# Reading the interface between a nanobody and a NifU N-terminal domain protein

The starting design is a 121-residue nanobody modelled against a NIF system FeS cluster assembly NifU N-terminal domain-containing protein, of which the sequence below may be a single domain. All structures here are computed, so every effect on binding is a prediction and not a measurement.

Target sequence: MYSPEVLDHFQAPRNVGEIADADAIGEVGNPISGNNIKLYLKIDDERITDARFRTFGCAASIAASSKLTEIIIGQTLEDAQQIQNDTVAEALGGLPPTKMHCSAMAADGVHTAVENYRKRQGLS

Starting design: EVQLVESGGGLVQPGGSLTLSCAASGSISGMDLLAWYRQAPGKKRELVAGIESDDDTQYMDSVKGRFTISRDNAKNSVYLQMNSLRAEDTAVYYCTAMRYDAETLVTTDYWGQGTLVTVSS

Co-folded model of the target and the binder:
Amino acid sequence: MYSPEVLDHFQAPRNVGEIADADAIGEVGNPISGNNIKLYLKIDDERITDARFRTFGCAASIAASSKLTEIIIGQTLEDAQQIQNDTVAEALGGLPPTKMHCSAMAADGVHTAVENYRKRQGLS
Amino acid sequence: EVQLVESGGGLVQPGGSLTLSCAASGSISGMDLLAWYRQAPGKKRELVAGIESDDDTQYMDSVKGRFTISRDNAKNSVYLQMNSLRAEDTAVYYCTAMRYDAETLVTTDYWGQGTLVTVSS
Repeated sequence: MYSPEVLDHFQAPRNVGEIADADAIGEVGNPISGNNIKLYLKIDDERITDARFRTFGCAASIAASSKLTEIIIGQTLEDAQQIQNDTVAEALGGLPPTKMHCSAMAADGVHTAVENYRKRQGLS
Repeated sequence: EVQLVESGGGLVQPGGSLTLSCAASGSISGMDLLAWYRQAPGKKRELVAGIESDDDTQYMDSVKGRFTISRDNAKNSVYLQMNSLRAEDTAVYYCTAMRYDAETLVTTDYWGQGTLVTVSS
């Protein structure tokens, strides 16, 4: 059963869109199958100051990505890397077992974005 | 741009059955969530049953095993089979269809006007 929080984040998603000059981008999933998240971050002094996303997927994917952005805005990169596969699902009041992969995909999105950011810093 | 019209509500005895129907003016095959909500007097509107684009279904605990949501994409219709009705099922029932549009970045929801179900001895 979808919780009231899942329905709210699906019906009125937060922080949807792109950031044109994003400091980090994380893309996870398979865009051909239609299941993916693309997460855009602005970063200042090792802290996430803005986050936006685009996703293709089910209602749970949209809700998880929306909730993820609320969790990570204001976090340090170190804290954002500690987000676990079930962190977003728990913050939404739970997800059906068949939809838990949407929470994992959201977590992977932020981990990928932070990893890409750190690689760019190490190569420049 | 999609209109939803519910039918099948009415007065029924406890333990009885009703089938609610929801006819859409357009295609429902592209909707991310098709659902029935209900609102009893003095209570918040609550999700009763939902069916997703992949046919995964969900039910509130109090109706599980008694209610069945289904859809027929060819007829652009959504159904709620309600069995073993109880007084607490008395409410206005609303059909809804919801779609996330990746181009406009918004979720659009369509709602019917509702159909009254009264369960009374």

Residues are numbered sequentially along each chain, without an antibody numbering scheme.

In the binder's CDR2, E52 and D54 form salt bridges with target K99, D56 hydrogen bonds to target T98, and Q58 lies against target M1 and Y2. Framework residue L47 rests on target M1 and L7. Binder D32 in CDR1 joins M98 and T107 in CDR3 around target F10. Also in CDR3, Y100 meets target I62, A102 meets target R54 and F56, and L105 meets target V16.

Each variant is compared with the parent sequence, meaning the best design up to that point.

## 1. E52->D

As for E52->D, the binder is predicted to end up binding better. The shorter acid in CDR2 gives up glutamate's packing against target Y2 but keeps the hydrogen bond to it and the salt bridge with target K99. Binder D56 also gains a salt bridge with that lysine, suggesting that aspartate lets the acidic loop gather more closely around the positive charge. D52 enters the parent sequence.

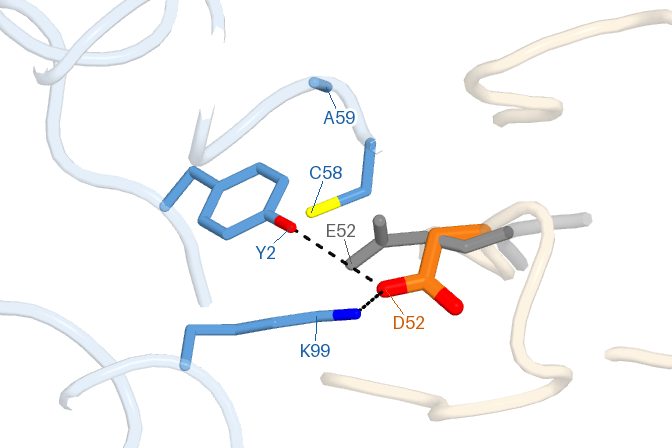
E52->D near target Y2, C58, A59 and K99, with the old side chain gray, the new one orange and target residues blue. Throughout, dashed lines are the polar contacts of just the one model drawn; the description keeps to bonds found in a majority of the models.

## 2. Y100->T

With Y100->T, binding to the target drops sharply, per the model. The CDR3 tyrosine lies against target P13 and I62 in the parent sequence. Threonine is probably too small to cover that nonpolar surface, although the variant cannot be placed reliably enough to tell. Y100 stays.

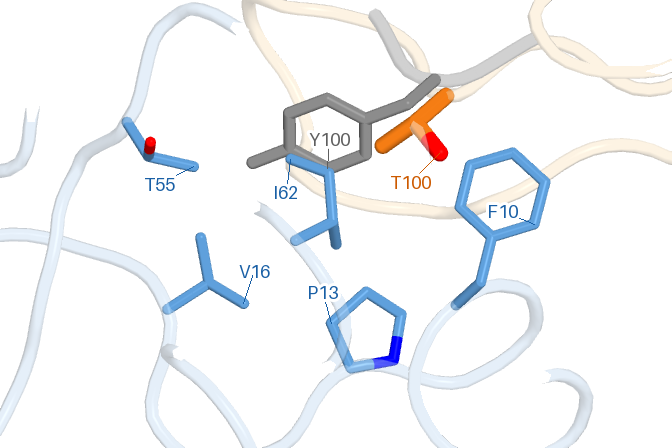
Y100->T overlaid on the parent pose, with target F10, P13, V16 and I62.

## 3. L105->W

Following L105->W, this binder is expected to hold the target far less tightly. Leucine in CDR3 touches target V16, and tryptophan keeps that contact while reaching target G17. The contacts alone do not explain the loss, though the bulky ring may be hard for the loop to accommodate. The replacement is dropped.

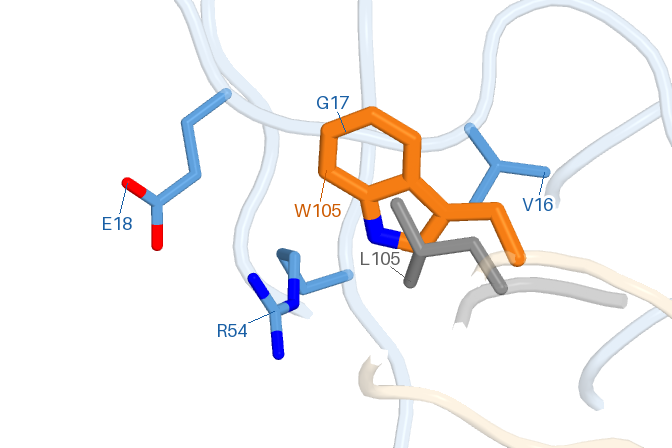
L105->W beside target V16, G17, E18 and R54.

## 4. D52->I

There is reason to expect that D52->I makes binding much weaker. Isoleucine can supply neither aspartate's hydrogen bond to target Y2 nor its salt bridge with target K99. Losing these is a plausible cause, but the variant's position on the target is uncertain. D52 is retained.

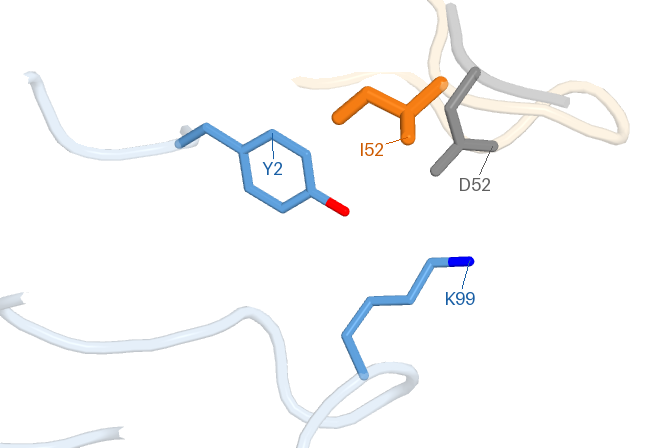
D52->I with target Y2 and K99.

## 5. Q58->L

As for Q58->L, the modelled binder ends up binding far worse. In the parent sequence, this CDR2 glutamine hydrogen bonds to the backbone of target M1 and rests against target M1 and P96. Leucine touches target Y2 instead.

Other contacts shift too: binder Y37 gains a hydrogen bond to target Q11, while binder L47 leaves target M1 and binder Y100 leaves target P13. A polar group at position 58 may help seat the binder against the start of the target chain. Leucine is not carried forward.

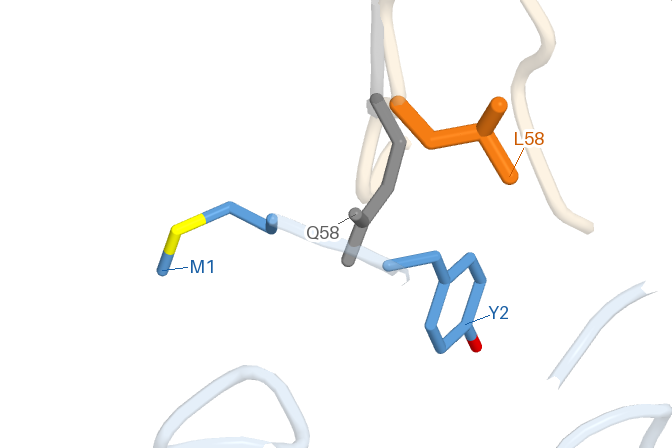
Q58->L near target M1 and Y2, with the old binder overlaid on the new pose.

## 6. L105->I

With L105->I, computed binding falls steeply. Leucine's contact is with target V16, and no dependable placement emerges for the variant. Isoleucine is equally large and similarly nonpolar but branches closer to the backbone, so shape may matter at this point in CDR3. The parent sequence is unchanged.

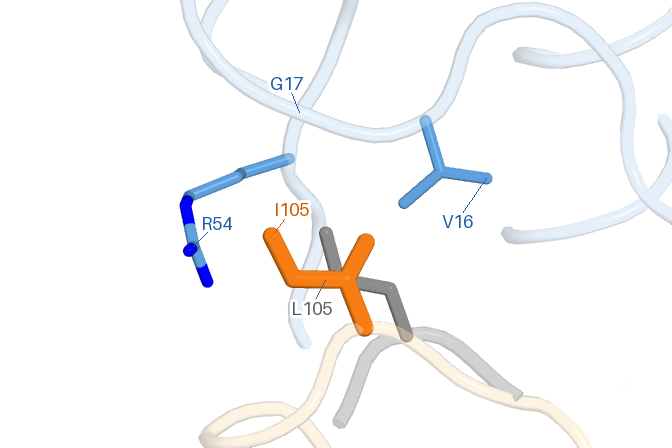
L105->I alongside target V16, G17 and R54.

## 7. D109->F

Following D109->F, the binder is predicted to bind much less tightly. The CDR3 aspartate only grazes target Q11, and the variant's binding arrangement is unresolved, so contacts say little about the cause. A large nonpolar ring may be a poor neighbour for the glutamine amide, or it may disturb the loop. Phenylalanine is set aside.

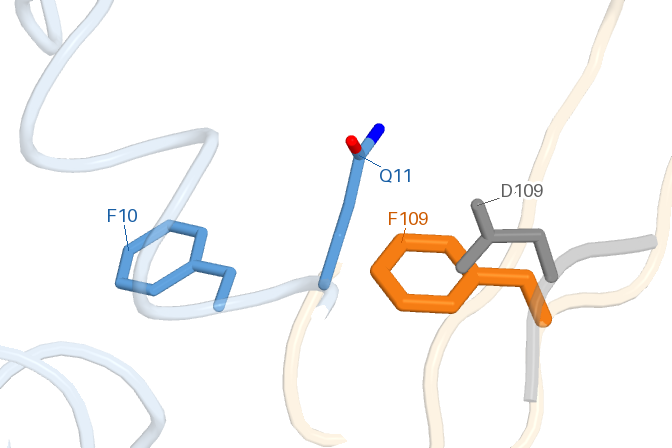
D109->F near target F10 and Q11.

## 8. D32->N

There is reason to expect that D32->N makes binding stronger. Asparagine preserves the CDR1 contact with target F10 and adds a hydrogen bond to the backbone of target G57. Its amide can donate to a backbone carbonyl, which a charged aspartate cannot, and this probably underlies the gain.

Binder L33 also settles against target F10 and binder D52 against target Y2, while binder Q58 loses its packing with target M1. N32 joins the parent sequence.

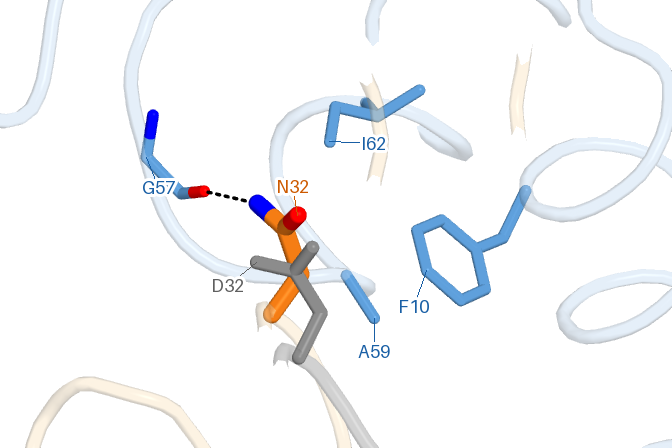
D32->N among target F10, G57, A59 and I62.

## 9. M98->L

As for M98->L, the binder ends up with far worse predicted binding. Both side chains lie against target F10 and Q11 from CDR3, but elsewhere packing is lost between binder D52 and target Y2, and between binder Y100 and target P13. Flexible, unbranched methionine may fit a space that leucine can occupy only by nudging the binder. M98 stays.

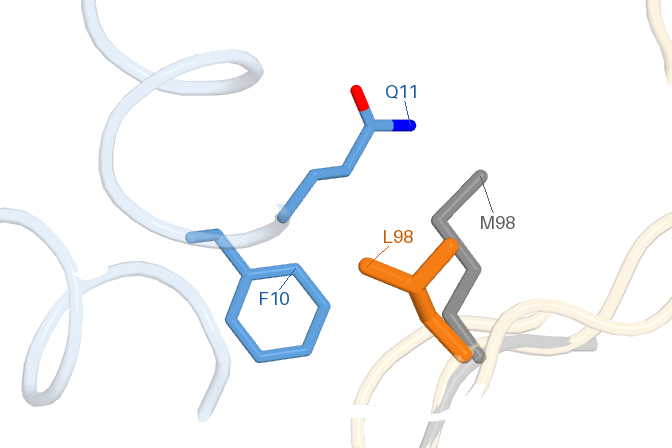
M98->L with target F10 and Q11.

## 10. Y100->I

With Y100->I, binding drops a long way in the model. No trustworthy arrangement shows whether isoleucine can take over tyrosine's contacts with target P13 and I62. Together with the threonine variant, this suggests that the position needs the reach or flat face of the ring, and that nonpolar character alone is insufficient. Y100 is kept.

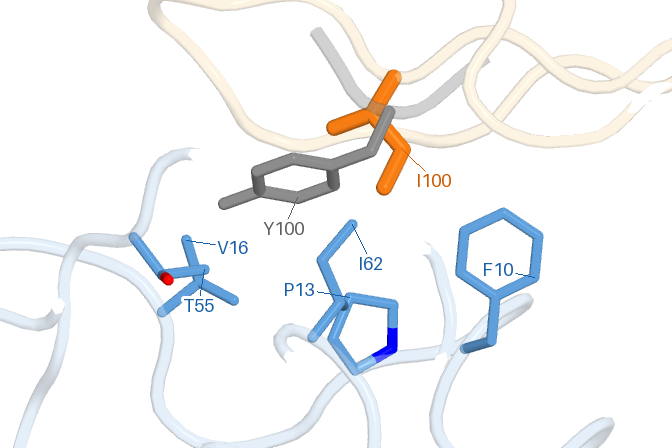
Y100->I beside target F10, P13, V16 and I62.

## 11. D52->K

Following D52->K, this binder is expected to bind far less tightly. Aspartate pairs with target K99, hydrogen bonds to target Y2 and touches target C58. With lysine, the nanobody adopts a different pose, plausibly because target K99 now repels it. There, binder K52 hydrogen bonds to target N15 but lies against another positive residue, target R52. The parent sequence keeps its aspartate.

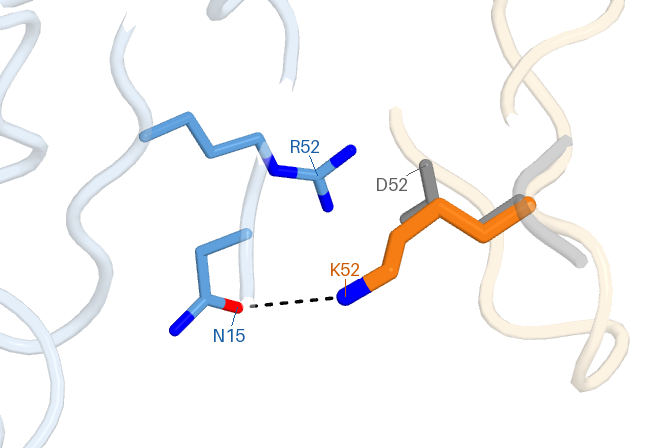
D52->K near target N15 and R52, with the old binder overlaid on the new pose.

## 12. T107->I

There is reason to expect that T107->I makes binding much weaker. The CDR3 threonine hydrogen bonds to the backbone of target F10 and nestles against target F10 and Q11. Isoleucine, which has no hydroxyl, touches target P13 instead.

Some contacts appear elsewhere, but binder D52 loses its hold on target Y2 and binder Y100 leaves target P13. The hydroxyl seems to help keep the interface aligned, and T107 remains.

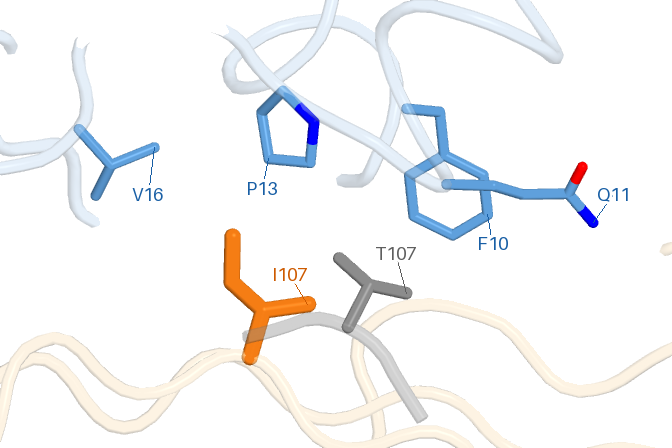
T107->I with target F10, Q11, P13 and V16.

## 13. D109->E

As for D109->E, the binder is computed to bind better. Where aspartate only brushes target Q11, glutamate lies against it and forms a hydrogen bond. The extra methylene apparently brings the same acidic group within reach, offering a polar partner that phenylalanine could not. E109 is carried forward.

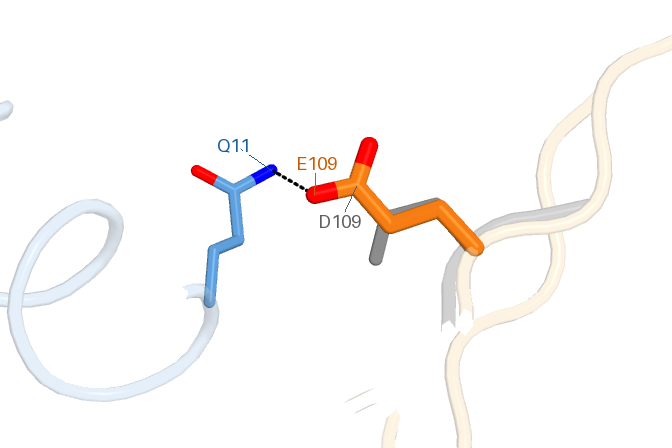
D109->E next to target Q11.

## 14. Q58->E + L105->G

With Q58->E + L105->G, binding to the target rises, per the model. Binder E58 retains the hydrogen bond to the backbone of target M1, which leucine lacked, and extends its packing from target P96 to target M1 and Y2. In CDR3, G105 trades leucine's packing against target V16 for glancing contact with target P13 and V16. Meanwhile, binder D52 loses its contacts with target Y2, and binder D56 loses its hydrogen bond to target T98.

The gain could come from glutamate's broader contact, glycine's backbone freedom or both, since neither is tested alone. Both enter the parent sequence.

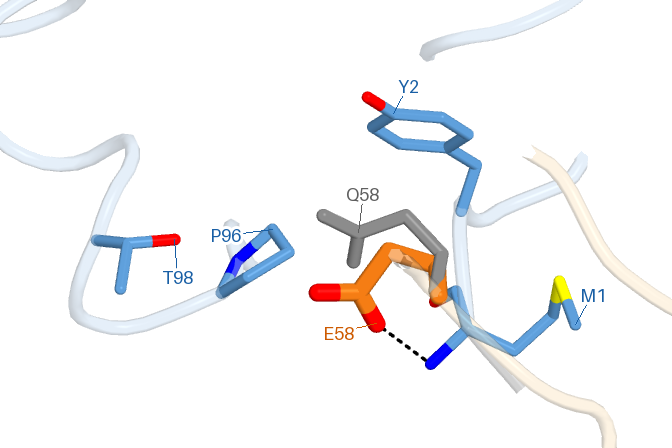
Q58->E with target M1, Y2, P96 and T98.

## 15. D54->I

Following D54->I, this binder is predicted to bind much less tightly. The CDR2 aspartate forms a salt bridge with target K99, whereas isoleucine scarcely reaches that residue. The charge pair appears to matter even with other binder acids close by, and D54 stays.

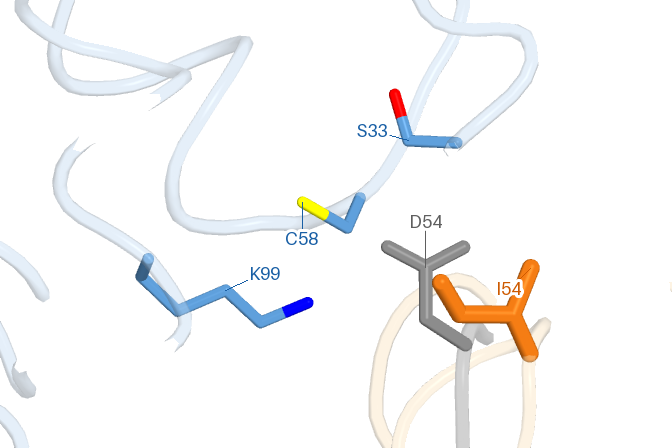
D54->I near target S33, C58 and K99.

## The best design and what the target favors

The best design is variant 14, carrying D32->N + E52->D + Q58->E + L105->G + D109->E. It is predicted to bind far better than the starting design, and its interface is modelled with confidence.

Final sequence: EVQLVESGGGLVQPGGSLTLSCAASGSISGMNLLAWYRQAPGKKRELVAGIDSDDDTEYMDSVKGRFTISRDNAKNSVYLQMNSLRAEDTAVYYCTAMRYDAETGVTTEYWGQGTLVTVSS

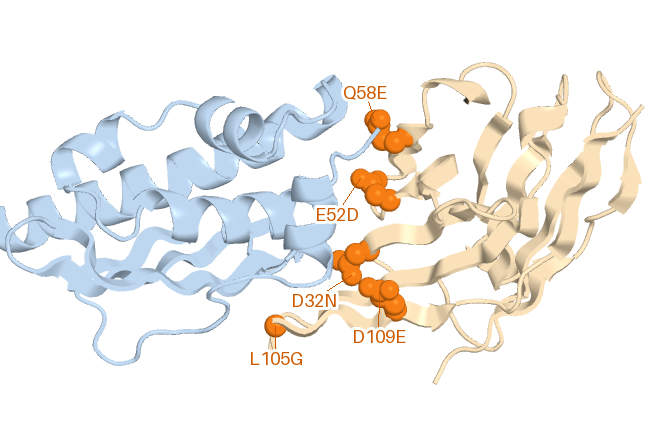
The final complex, with the target pale blue, the binder pale orange and side chains that differ from the start as orange spheres.

The predictions favor an acidic CDR2, with aspartates at binder positions 52, 54 and 56 around target K99, and a polar residue at 58 that can hydrogen bond to the backbone of target M1. Nonpolar contact comes from binder L33 and a flexible M98 on target F10, binder L47 on target M1 and L7, binder A102 on target F56, and the ring of binder Y100 across target P13 and I62. Around this packing they favor well-matched hydrogen bonds: binder N32 and T107 to the backbones of target G57 and F10 respectively, and the longer acid of binder E109 to target Q11.

On the binder, the predictions argue against a positive charge at 52, nonpolar replacements at 52, 54, 58, 107 and 109, leucine at 98, and smaller branched residues at 100. At 105 they disfavor tryptophan and isoleucine, while glycine is accommodated, at least alongside E58.